Target, human ENPP4 (UniProt Q9Y6X5): LPPKLLLVSFDGFRADYLKNYEFPHLQNFIKEGVLVEHVKNVFITKTFPNHYSIVTGLYEESHGIVANSMYDAVTKKHFSDSNDKDPFWWNEAVPIWVTNQLQENRSSAAAMWPGTDVPIHDTISSYFMNYNSSVSFEERLNNITMWLNNSNPPVTFATLYWEEPDASGHKYGPEDKENMSRVLKKIDDLIGDLVQRLKMLGLWENLNVIITSDHGMTQCSQDRLINLDSCIDHSYYTLIDLSPVAAILPKINRTEVYNKLKNCSPHMNVYLKEDIPNRFYYQHNDRIQPIILVADEGWTIVLNESSQKLGDHGYDNSLPSMHPFLAAHGPAFHKGYKHSTINIVDIYPMMCHILGLKPHPNNGTFGHTKCLLVDQWCI

Starting nanobody binder, numbered sequentially along the chain: EVQLVESGGGVVQPGRSLRLSCAASGFTFDDYAMHWVRQAPGKGLEWIGNIYHSGSTFYNPSLKSLVTISRDDSTNTLYLQMNSLRAEDTAIYYCARGYTVYFRSGDYETKFDYWGKGTLVTVSS

The predicted pose of the binder on its target:
């Protein structure tokens, strides 16, 4: 039988939630599989960029989804959550589901993973759902398991996306133990339901399952606001994205805009594009604006308004609070193995190996994930 | 059952102050941002401001100098203090419960799922 892989993301699942909350179902999954305690994600630590990095193995500057809000000055196109369907945005890379379904006798399925309802290089996932946040986890799971069990050619790669705990992390902040405990218990129950459904359908023993996330979450406060309107008039720039990484397109001389911003707050770094730290790998794409502002952890950039977010993400990817985890179970994986850290871009070449796919050029290192796999010499 | 009951309206002379109350029941009051909204005769709804459990308040900029919102979580009561009232402040004043939807992009939208019946304030000599 061809190898099969299900990739699951719970958006905004901070790595240390595993240590700070109880997850009986996820812990049973880990006990019989593998855990990577920290996944170092890509900057900026936002949803669309990091989900595309997982499935392409590329830094954001290389795959072209550089933020959740983008502007292309040449084509005058805008990208946002409600305007994400233009293939133009996605075509700078080839995601794994496209490579997979172009193989002889293989198809791909998707339940809400970012980009899977877009034709990329004229290829859309063989089975997919149009994004709709109102669709329950159970319905997403029903569609994915139906496709895994009943498709010809067989579905060998499937994705499943869920919006929590990200939404609740924004609402309550990660430090709200009571509310986050209730939210995370619900997620653990969903993981239990996932495993139980796979067992009942006879899929569990021969399916590789990865459970991961795109980023973590940090606590915000109304006491930690950076009011951009106090530093610069709106007329001097176009705002492409706001917080915690603001993307600034100057309407006047760039140096003049930079000088108005550089002393705006001690809690914000202001970068000309060419001065963005190399460790971010966030410079070499036209969609990255000429000036970016990077707030310190827990600080929020606002336009003379309050923020309704008590938790946020998008900060420096060196921050442990921005890191998700990865757990995996299945015939390709060891049982009971824990690993400390990988880079999020390392997930792509590992998945290609499991599926027997030739990876496209990418930024991942297969050697970082070898110890997770039964068919590799770890030492 | 969620209930929001406003009180304290009535006729008041220009330049005077008035305090409105909103009694909340049927939900965990501490979990919600609470809002005041008004509707002048023949006009649309106008958001006045809100208050979080933390006590943080946010106001419509055009009304900021005229109003103060407070809450007492021990009695599940929301308050609106209005000062230096003018004829144009004549309106029905509503208490509303808000909830905020957070999207995968990090954007959010606040919706009002329960409203009181309102209390009429008339500013008249």
């Amino acid at each position: 039988l061809p190898p099969k892989l299900l990739l699951v993301s719970f958006d905004g699942f901070r790595a240390d939630y595993l240590k700070n909350y109880e997850f009986p179902h996820l812990q049973n999954f880990i006990k019989e599989g593998v855990l990577v305690e920290h996944v170092k994600n890509v900057f900026i630590t936002k949803t669309f960029p990091n989900h595309y990095s997982i499935v392409t193995g590329l830094y954001e500057e290389s795959h072209g989804i550089v933020a959740n809000s983008m502007y292309d000055a040449v084509t005058k196109k805008h990208f946002s959550d409600s305007n994400d369907k233009d293939p133009f945005w996605w075509n700078e890379a080839v995601p794994i589901w496209v490579t997979n379904q172009l193989q002889e006798n293989r198809s791909s399925a998707a339940a809400m993973w970012p980009g899977t309802d877009v034709p990329i290089h004229d290829t859309i996932s063989s089975y997919f759902m149009n994004y709709n946040s109102s669709v329950s986890f159970e319905e997403r799971l029903n569609n994915i398991t139906m496709w895994l069990n009943n498709s010809n050619p067989p579905v060998t790669f499937a994705t499943l996306y869920w919006e929590e705990p990200d939404a609740s992390g924004h609402k309550y902040g990660p430090e709200d133990k009571e509310n986050m405990s209730r939210v995370l218990k619900k997620i653990d129950d969903l993981i239990g339901d996932l495993v139980q459904r796979l067992k009942m359908l006879g899929l569990w023993e021969n399916l590789n399952v990865i459970i991961t996330s795109d980023h973590g979450m940090t606590q915000c406060s109304q006491d930690r606001l950076i009011n951009l309107d106090s530093c610069i008039d709106h007329s001097y720039y176009t705002l492409i994205d706001l917080s915690p990484v603001a993307a600034i397109l100057p309407k006047i001389n760039r140096t003049e805009v930079y000088n108005k911003l550089k002393n705006c707050s001690p809690h914000m770094n202001v970068y000309l594009k060419e001065d963005i730290p190399n460790r971010f790998y966030y410079q070499h794409n036209d969609r990255i604006q000429p000036i970016i502002l990077v707030a310190d952890e827990g600080w929020t950039i606002v336009l003379n308004e309050s923020s309704q977010k008590l938790g946020d993400h998008g900060y420096d990817n060196s921050l442990p609070s921005m890191h998700p985890f990865l757990a995996a179970h299945g015939p390709a994986f060891h049982k009971g193995y824990k690993h400390s850290t990988i880079n999020i871009v390392d997930i792509y070449p590992m998945m290609c190996h499991i599926l027997g796919l030739k990876p496209h050029p990418n930024n991942g290192t297969f050697g970082h994930t070898k110890c997770l796999l039964v068919d590799q010499w770890c030492i | 059952e969620v209930q929001l009951v406003e009180s304290g309206g009535g006729v008041v002379q220009p330049g005077r102050s008035l305090r409105l109350s909103c009694a909340a029941s049927g939900f965990t009051f501490d979990d919600y941002a609470m809002h005041w909204v008004r509707q002048a005769p023949g006009k649309g709804l106008e958001w006045i401001g809100n208050i979080y459990h933390s006590g943080s308040t946010f106001y419509n900029p055009s009304l900021k100098s005229l109003v103060t919102i407070s809450r007492d979580d021990s009695t599940n009561t929301l308050y609106l203090q209005m000062n230096s009232l003018r004829a144009e402040d004549t309106a029905i004043y509503y208490c509303a419960r808000g909830y905020t939807v957070y999207f995968r992009s990090g954007d959010y939208e606040t919706k009002f799922d329960y409203w009181g019946k309102g209390t009429l304030v008339t500013v008249s000599s």

All structures and binding effects described here are computed predictions, not measurements.

## Variant 1: p.His53Glu

The change p.His53Glu places an acid in the binder's CDR2. The starting design cannot be positioned reliably on the target, so His53 has no assignable contacts. The variant is expected to help slightly and becomes the parent, the design on which further changes are made. Glu53 forms a salt bridge with target Lys171, and this charge pairing may help settle the binder into one orientation.

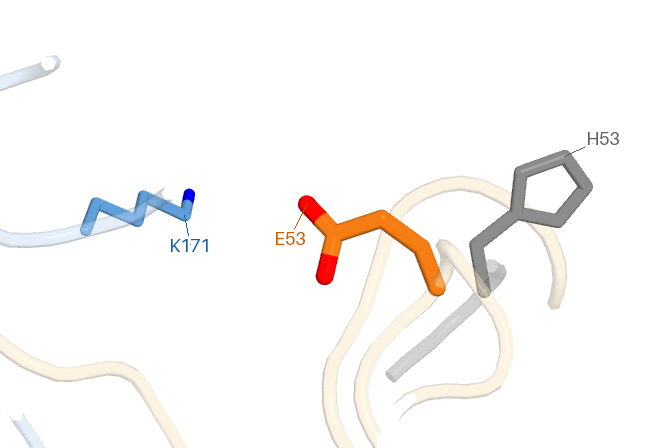
The change p.His53Glu beside target Lys171, with the old binder overlaid on the new pose, the old side chain in gray, the new one in orange and the target residue in blue. Dashes in these pictures mark polar contacts in a single prediction; the text follows the consensus of the predictions, so the two can differ.

## Variant 2: p.Asp107Glu/p.Glu109Gln

In CDR3, p.Asp107Glu/p.Glu109Gln lengthens one acid and neutralizes another, neither of which touches the target consistently. The pair is predicted to diminish binding and is dropped. No reliable bound arrangement emerges, so contacts cannot explain the decline or assign it to either change.

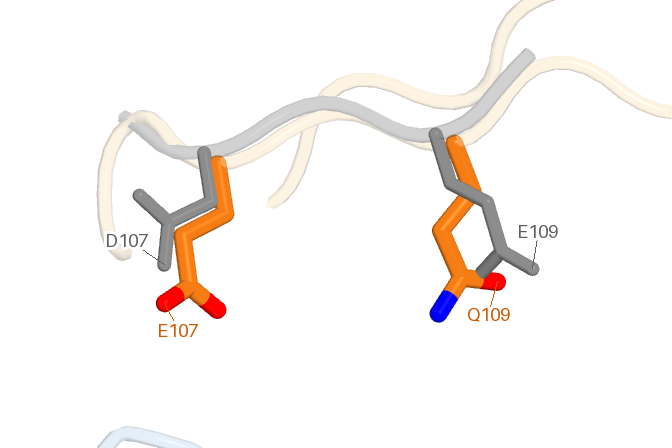
The changes p.Asp107Glu/p.Glu109Gln, with no target residue near enough to draw.

## Variant 3: p.Tyr102Trp/p.Asp107Glu

This variant combines p.Tyr102Trp/p.Asp107Glu in CDR3. Binder Tyr102 rests against target Ala167, His170, Lys171 and Lys309 and hydrogen-bonds to the backbone of target Gln308, while binder Asp107 has no regular partner. The combination is expected to enhance affinity and becomes the parent.

Trp102 keeps the packing but not the hydrogen bond, and Glu107 grazes target Lys309. Binder Arg104 gains hydrogen bonds to target Asp81, and binder Ser105 settles against target Asn68. The larger indole plausibly covers the histidine and the lysines' hydrocarbon stems better, although this variant does not separate the two changes.

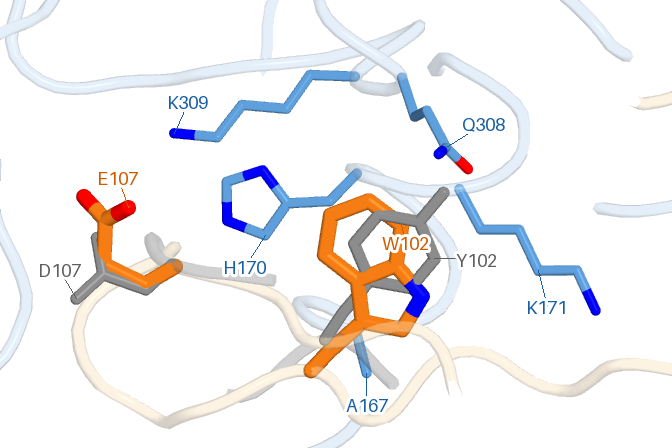
The changes p.Tyr102Trp/p.Asp107Glu with target Ala167, His170, Lys171, Gln308 and Lys309.

## Variant 4: p.Thr57Lys/p.Tyr99Glu/p.Phe103Lys/p.Glu109Gln

The set p.Thr57Lys/p.Tyr99Glu/p.Phe103Lys/p.Glu109Gln redistributes charge across CDR2 and CDR3. Of the old residues, only Phe103 reaches the target, brushing its Asp81 and Asp166. The variant scores above the parent, and all four changes are carried forward.

Lys103 brushes the same acids, and the other new residues make no lasting contact. Binder Arg104 loses its hydrogen bond to the target Asp81 backbone and its packing against target Tyr161. These contacts do not explain the gain.

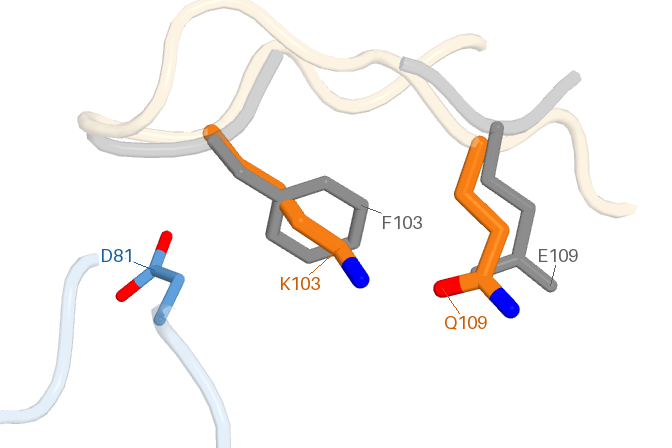
The changes p.Phe103Lys/p.Glu109Gln with target Asp81.

## Variant 5: p.Tyr114Val

At the end of CDR3, p.Tyr114Val replaces an aromatic residue that has no persistent target contact. The change is predicted to be probably deleterious, and the parent stays. Val114 likewise has no partner, but binder Ser105 loses its backbone hydrogen bond to target Asp81. The tyrosine may support the loop's shape from a distance.

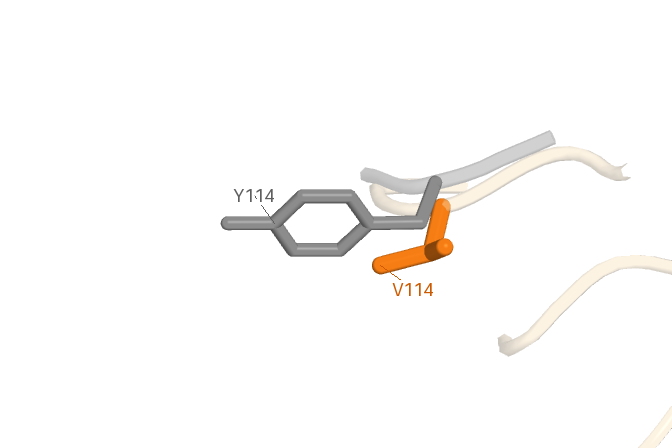
The change p.Tyr114Val, with no target residue within drawing range.

## Variant 6: p.Ala33Thr

In CDR1, p.Ala33Thr enlarges an alanine that does not engage the target. It is predicted to be neutral and is not kept. Thr33 just reaches target Lys171. Binder Tyr52 shifts its hydrogen bond from the side chain to the backbone of target Gln308 and meets target Leu310, while binder Glu53 gains a hydrogen bond to target Tyr172. The rearrangement apparently brings no net advantage.

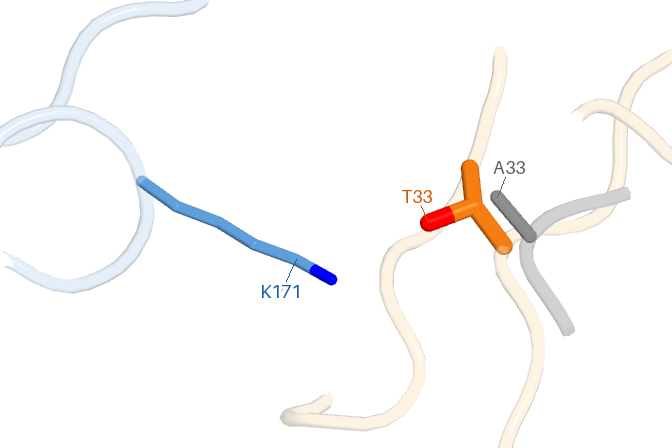
The change p.Ala33Thr with target Lys171.

## Variant 7: p.Val101Tyr/p.Lys103Leu

The CDR3 pair p.Val101Tyr/p.Lys103Leu replaces a valine with no stable contact and a lysine that skims target Asp81 and Asp166. The variant scores level with the parent, which is retained. Tyr101 finds no partner, Leu103 skims the same acids, and binder Arg104 recovers its hydrogen bond to the target Asp81 backbone. A positive charge at binder position 103 thus seems dispensable despite the nearby acids.

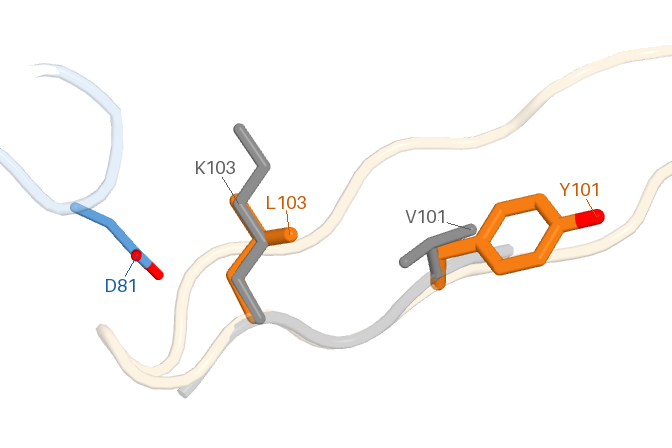
The changes p.Val101Tyr/p.Lys103Leu with target Asp81.

## Variant 8: p.Lys103Leu/p.Thr110Ile/p.Lys111Glu

Three CDR3 positions are altered in p.Lys103Leu/p.Thr110Ile/p.Lys111Glu. Lys103 lightly contacts target Asp81 and Asp166, whereas binder Thr110 and Lys111 have no regular partners. The set is predicted to boost binding and becomes the parent.

Leu103 keeps the light contacts, Glu111 makes none, and Ile110 packs against target Gln308. Binder Trp102 also reaches that glutamine, binder Arg104 regains its bond to the target Asp81 backbone, and binder Glu107 forms a salt bridge with target Lys309. Closer packing around the glutamine is a plausible contributor, though no single change can be credited.

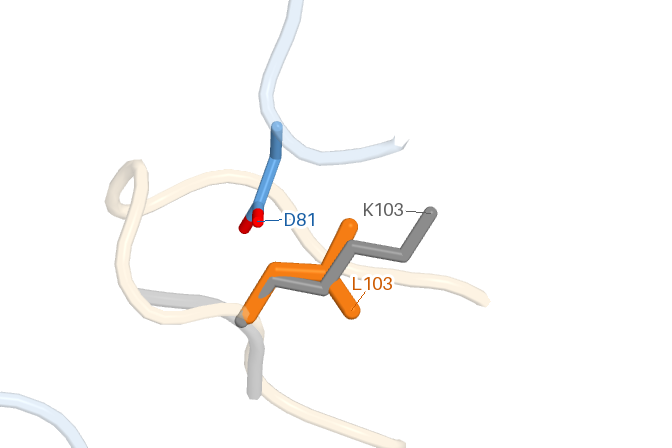
The change p.Lys103Leu with target Asp81.

## Variant 9: p.Asp30Glu/p.Lys64Arg/p.Arg97Lys

The changes p.Asp30Glu/p.Lys64Arg/p.Arg97Lys preserve charge in CDR1, the framework and CDR3, respectively, at positions without sustained target contact. Affinity is expected to stay about the same, and the parent stands. Arg64 grazes target Gln222 and Asp223, and the backbone of binder Lys57 hydrogen-bonds to that glutamine. Such peripheral additions seem to count for little.

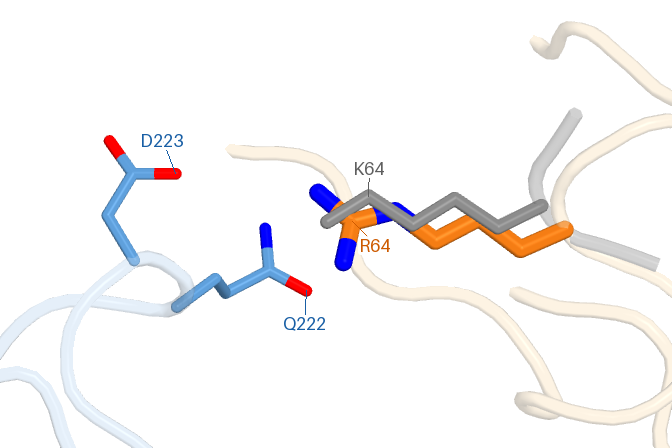
The change p.Lys64Arg with target Gln222 and Asp223.

## Variant 10: p.Ala33Thr

Here p.Ala33Thr is applied to the current parent, in which Ala33 still lacks a target partner. It is expected neither to help nor to hurt and is set aside. Thr33 brushes target Lys171. Around target Gln308, binder Trp47 gains packing, Trp102 loses it, and Tyr52 moves its hydrogen bond to the backbone. The salt bridge from binder Glu107 to target Lys309 also disappears, so gains and losses may cancel.

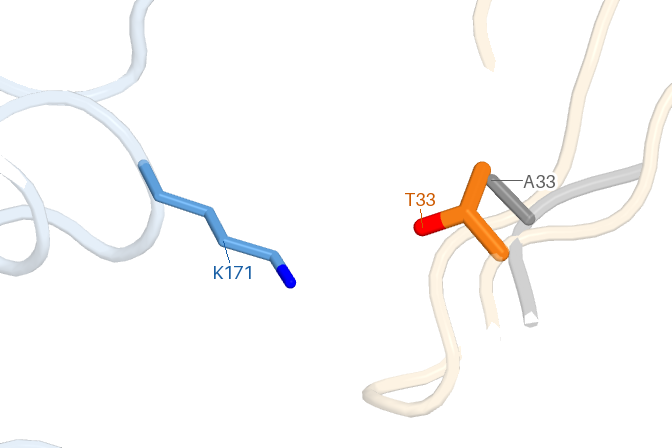
The change p.Ala33Thr beside target Lys171.

## Variant 11: p.Ala33Thr/p.Ser105Thr

The pair p.Ala33Thr/p.Ser105Thr alters the noncontacting CDR1 alanine and a CDR3 serine that lies against target Asn68 and Asp81, bonding to both through its own backbone. The predicted effect is neutral, and neither change is adopted.

Thr33 makes no stable contact. Thr105 adds packing against target Phe48, but both it and binder Arg104 lose backbone hydrogen bonds to target Asp81. Contacts around target Gln308 shift as in variant 10, and the backbone of binder Tyr59 bonds to target Ser306. The new contacts apparently only offset those lost.

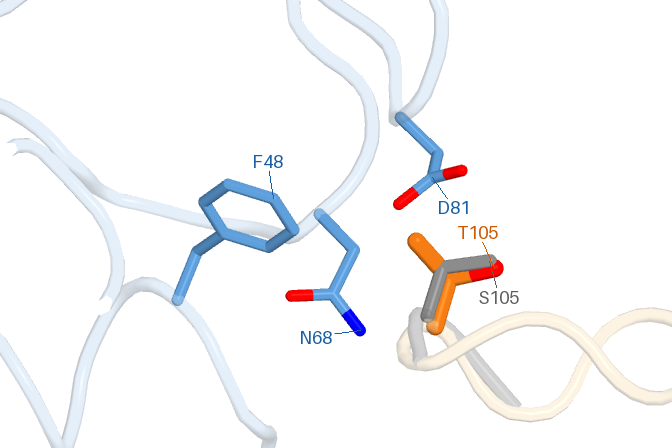
The change p.Ser105Thr with target Phe48, Asn68 and Asp81.

## Variant 12: p.Trp102Tyr

The reversion p.Trp102Tyr removes the indole that covers target Ala167, His170, Lys171, Gln308 and Lys309. It is expected to reduce affinity, so the parent keeps tryptophan.

Tyr102 trades packing against target Gln308 for a hydrogen bond to its backbone. Binder Tyr52 comes away from target Lys171, and binder Arg104 loses hydrogen bonds to target Asp81. New contacts elsewhere with target Gln222, Ser306 and Gln308 do not compensate. This isolated change suggests that a broad aromatic face suits the site better than a smaller ring with a hydroxyl, consistent with variant 3.

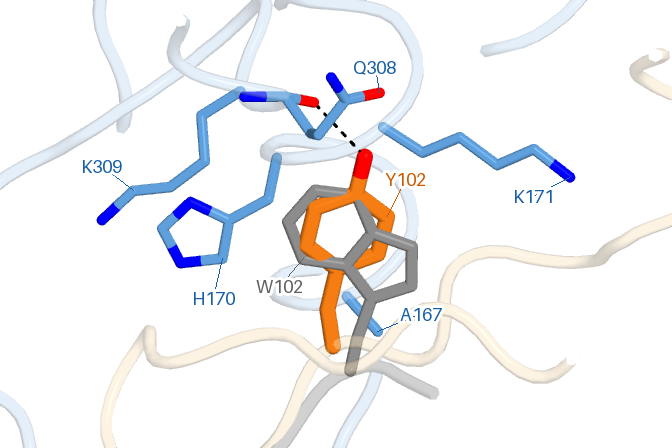
The change p.Trp102Tyr with target Ala167, His170, Lys171, Gln308 and Lys309.

## Variant 13: p.Ser105Thr

On its own, p.Ser105Thr adds a methyl group to the serine that contacts target Asn68 and Asp81. The variant scores about even with the parent and is not retained. Thr105 again reaches target Phe48 and gives up its backbone bond to target Asp81. Binder Arg104 also loses hydrogen bonds to that aspartate, and binder Glu107 loses its salt bridge. Extra nonpolar contact seems to be balanced by lost polar contacts.

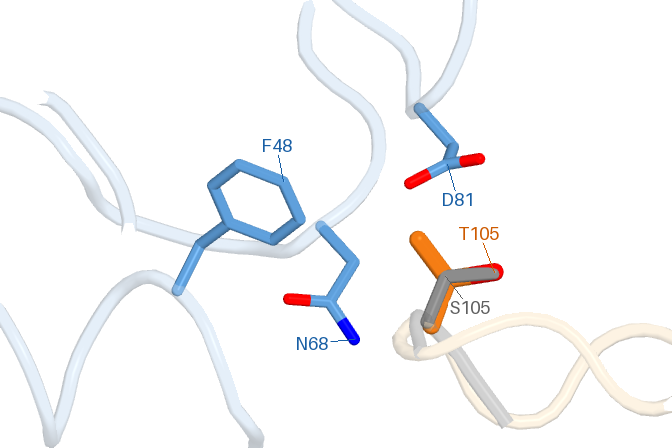
The change p.Ser105Thr among target Phe48, Asn68 and Asp81.

## Variant 14: p.Ser54Thr

In CDR2, p.Ser54Thr adds a methyl group to a serine resting against target Tyr172. The change is predicted to be beneficial, and the variant becomes the parent. Thr54 has the same partner, so no new contact accounts for the gain. Its branched side chain may fit the aromatic ring more closely or restrain the loop.

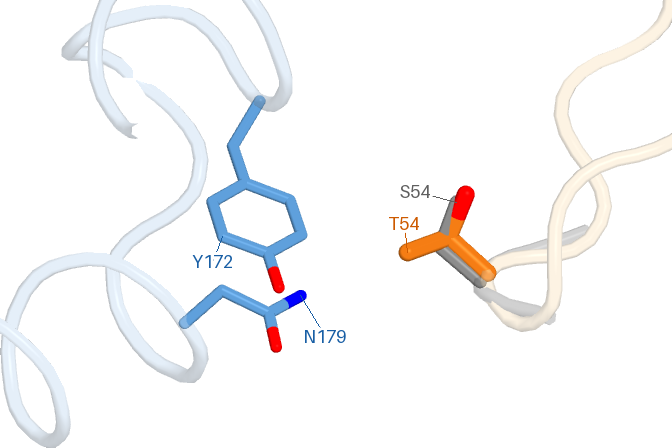
The change p.Ser54Thr with target Tyr172 and Asn179.

## Variant 15: p.Thr54Ser/p.Ile110Thr/p.Glu111Gly

The set p.Thr54Ser/p.Ile110Thr/p.Glu111Gly shrinks three binder residues. Thr54 sits against target Tyr172 and Ile110 against target Gln308, while Glu111 has no regular partner. The variant scores far below the parent and is discarded.

Ser54 loses hold of the tyrosine, and Thr110 only grazes the glutamine. Binder Trp47 leaves target Ser306, and binder Ser105 loses a hydrogen bond to target Asp81. Reduced packing at two sites, perhaps compounded by glycine's flexibility, could loosen the interface, but the individual contributions are unresolved.

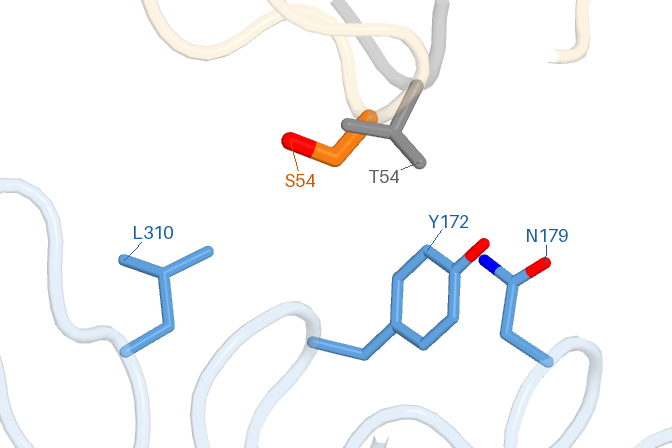
The change p.Thr54Ser with target Tyr172, Asn179 and Leu310.

## Variant 16: p.Ala33Thr/p.Thr100Val/p.Val101Thr

The changes p.Ala33Thr/p.Thr100Val/p.Val101Thr affect CDR1 and CDR3 residues that do not consistently meet the target. They are expected to hurt slightly, and the parent remains. The replacements make no lasting contacts either, leaving the small decline unexplained.

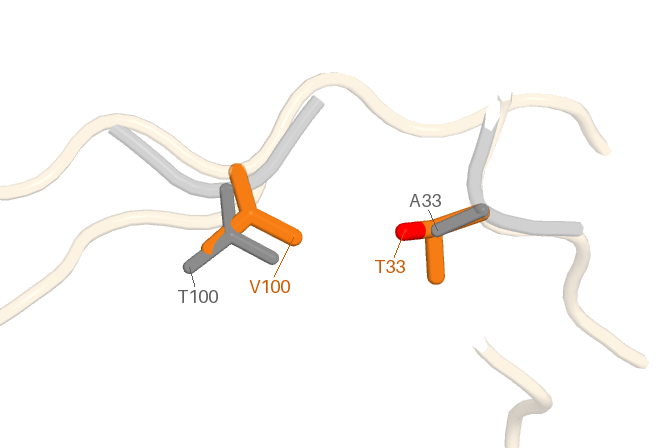
The changes p.Ala33Thr/p.Thr100Val, with no target residue close enough to show.

## The best design

Variant 14 is the best overall and scores far above the start, with a confidently modelled interface. It carries p.His53Glu/p.Ser54Thr/p.Thr57Lys/p.Tyr99Glu/p.Tyr102Trp/p.Phe103Leu/p.Asp107Glu/p.Glu109Gln/p.Thr110Ile/p.Lys111Glu.

Final sequence: EVQLVESGGGVVQPGRSLRLSCAASGFTFDDYAMHWVRQAPGKGLEWIGNIYETGSKFYNPSLKSLVTISRDDSTNTLYLQMNSLRAEDTAIYYCARGETVWLRSGEYQIEFDYWGKGTLVTVSS

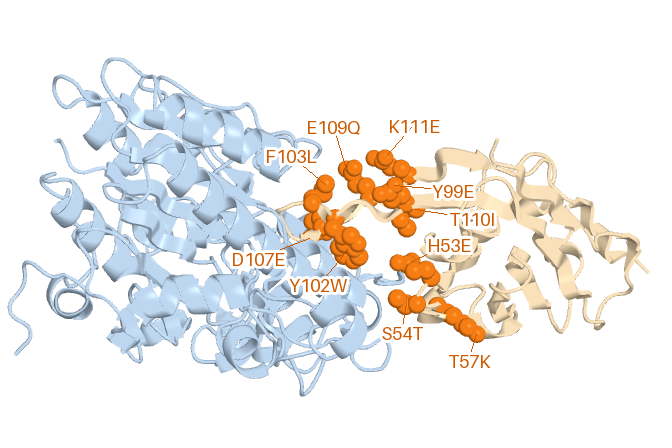
The whole final complex, with the target in pale blue, the binder in pale orange and side chains that differ from the start as orange spheres.

## What the predictions favor

Against the target surface spanning Ala167 to Tyr172, the predictions favor a large aromatic at binder position 102, an acid at 53 to pair with target Lys171, and threonine over serine at 54 against target Tyr172. Each preference is supported by a single change, though the acid's advantage is slight.

Target Gln308 is a second focus, receiving hydrogen bonds from binder Asn50, Tyr52 and Tyr108 and packing from binder Phe58, Trp102, Tyr108 and Ile110. A hydrophobic residue at binder position 110 appears preferable, although it is tested only in combinations. At a third patch, binder Arg104 forms salt bridges with target Asp81 and Asp84, and a small hydroxyl residue at binder position 105 meets target Asn68 and Asp81, with serine and threonine faring alike.

The predictions argue against tyrosine at binder position 102, against shrinking 54, 110 and 111 together, and probably against valine at 114. The acid at binder position 107 has uncertain value, since the final model places it near the like charge of target Asp241. Threonine at binder position 33 and charge-preserving swaps at the periphery offer no predicted benefit.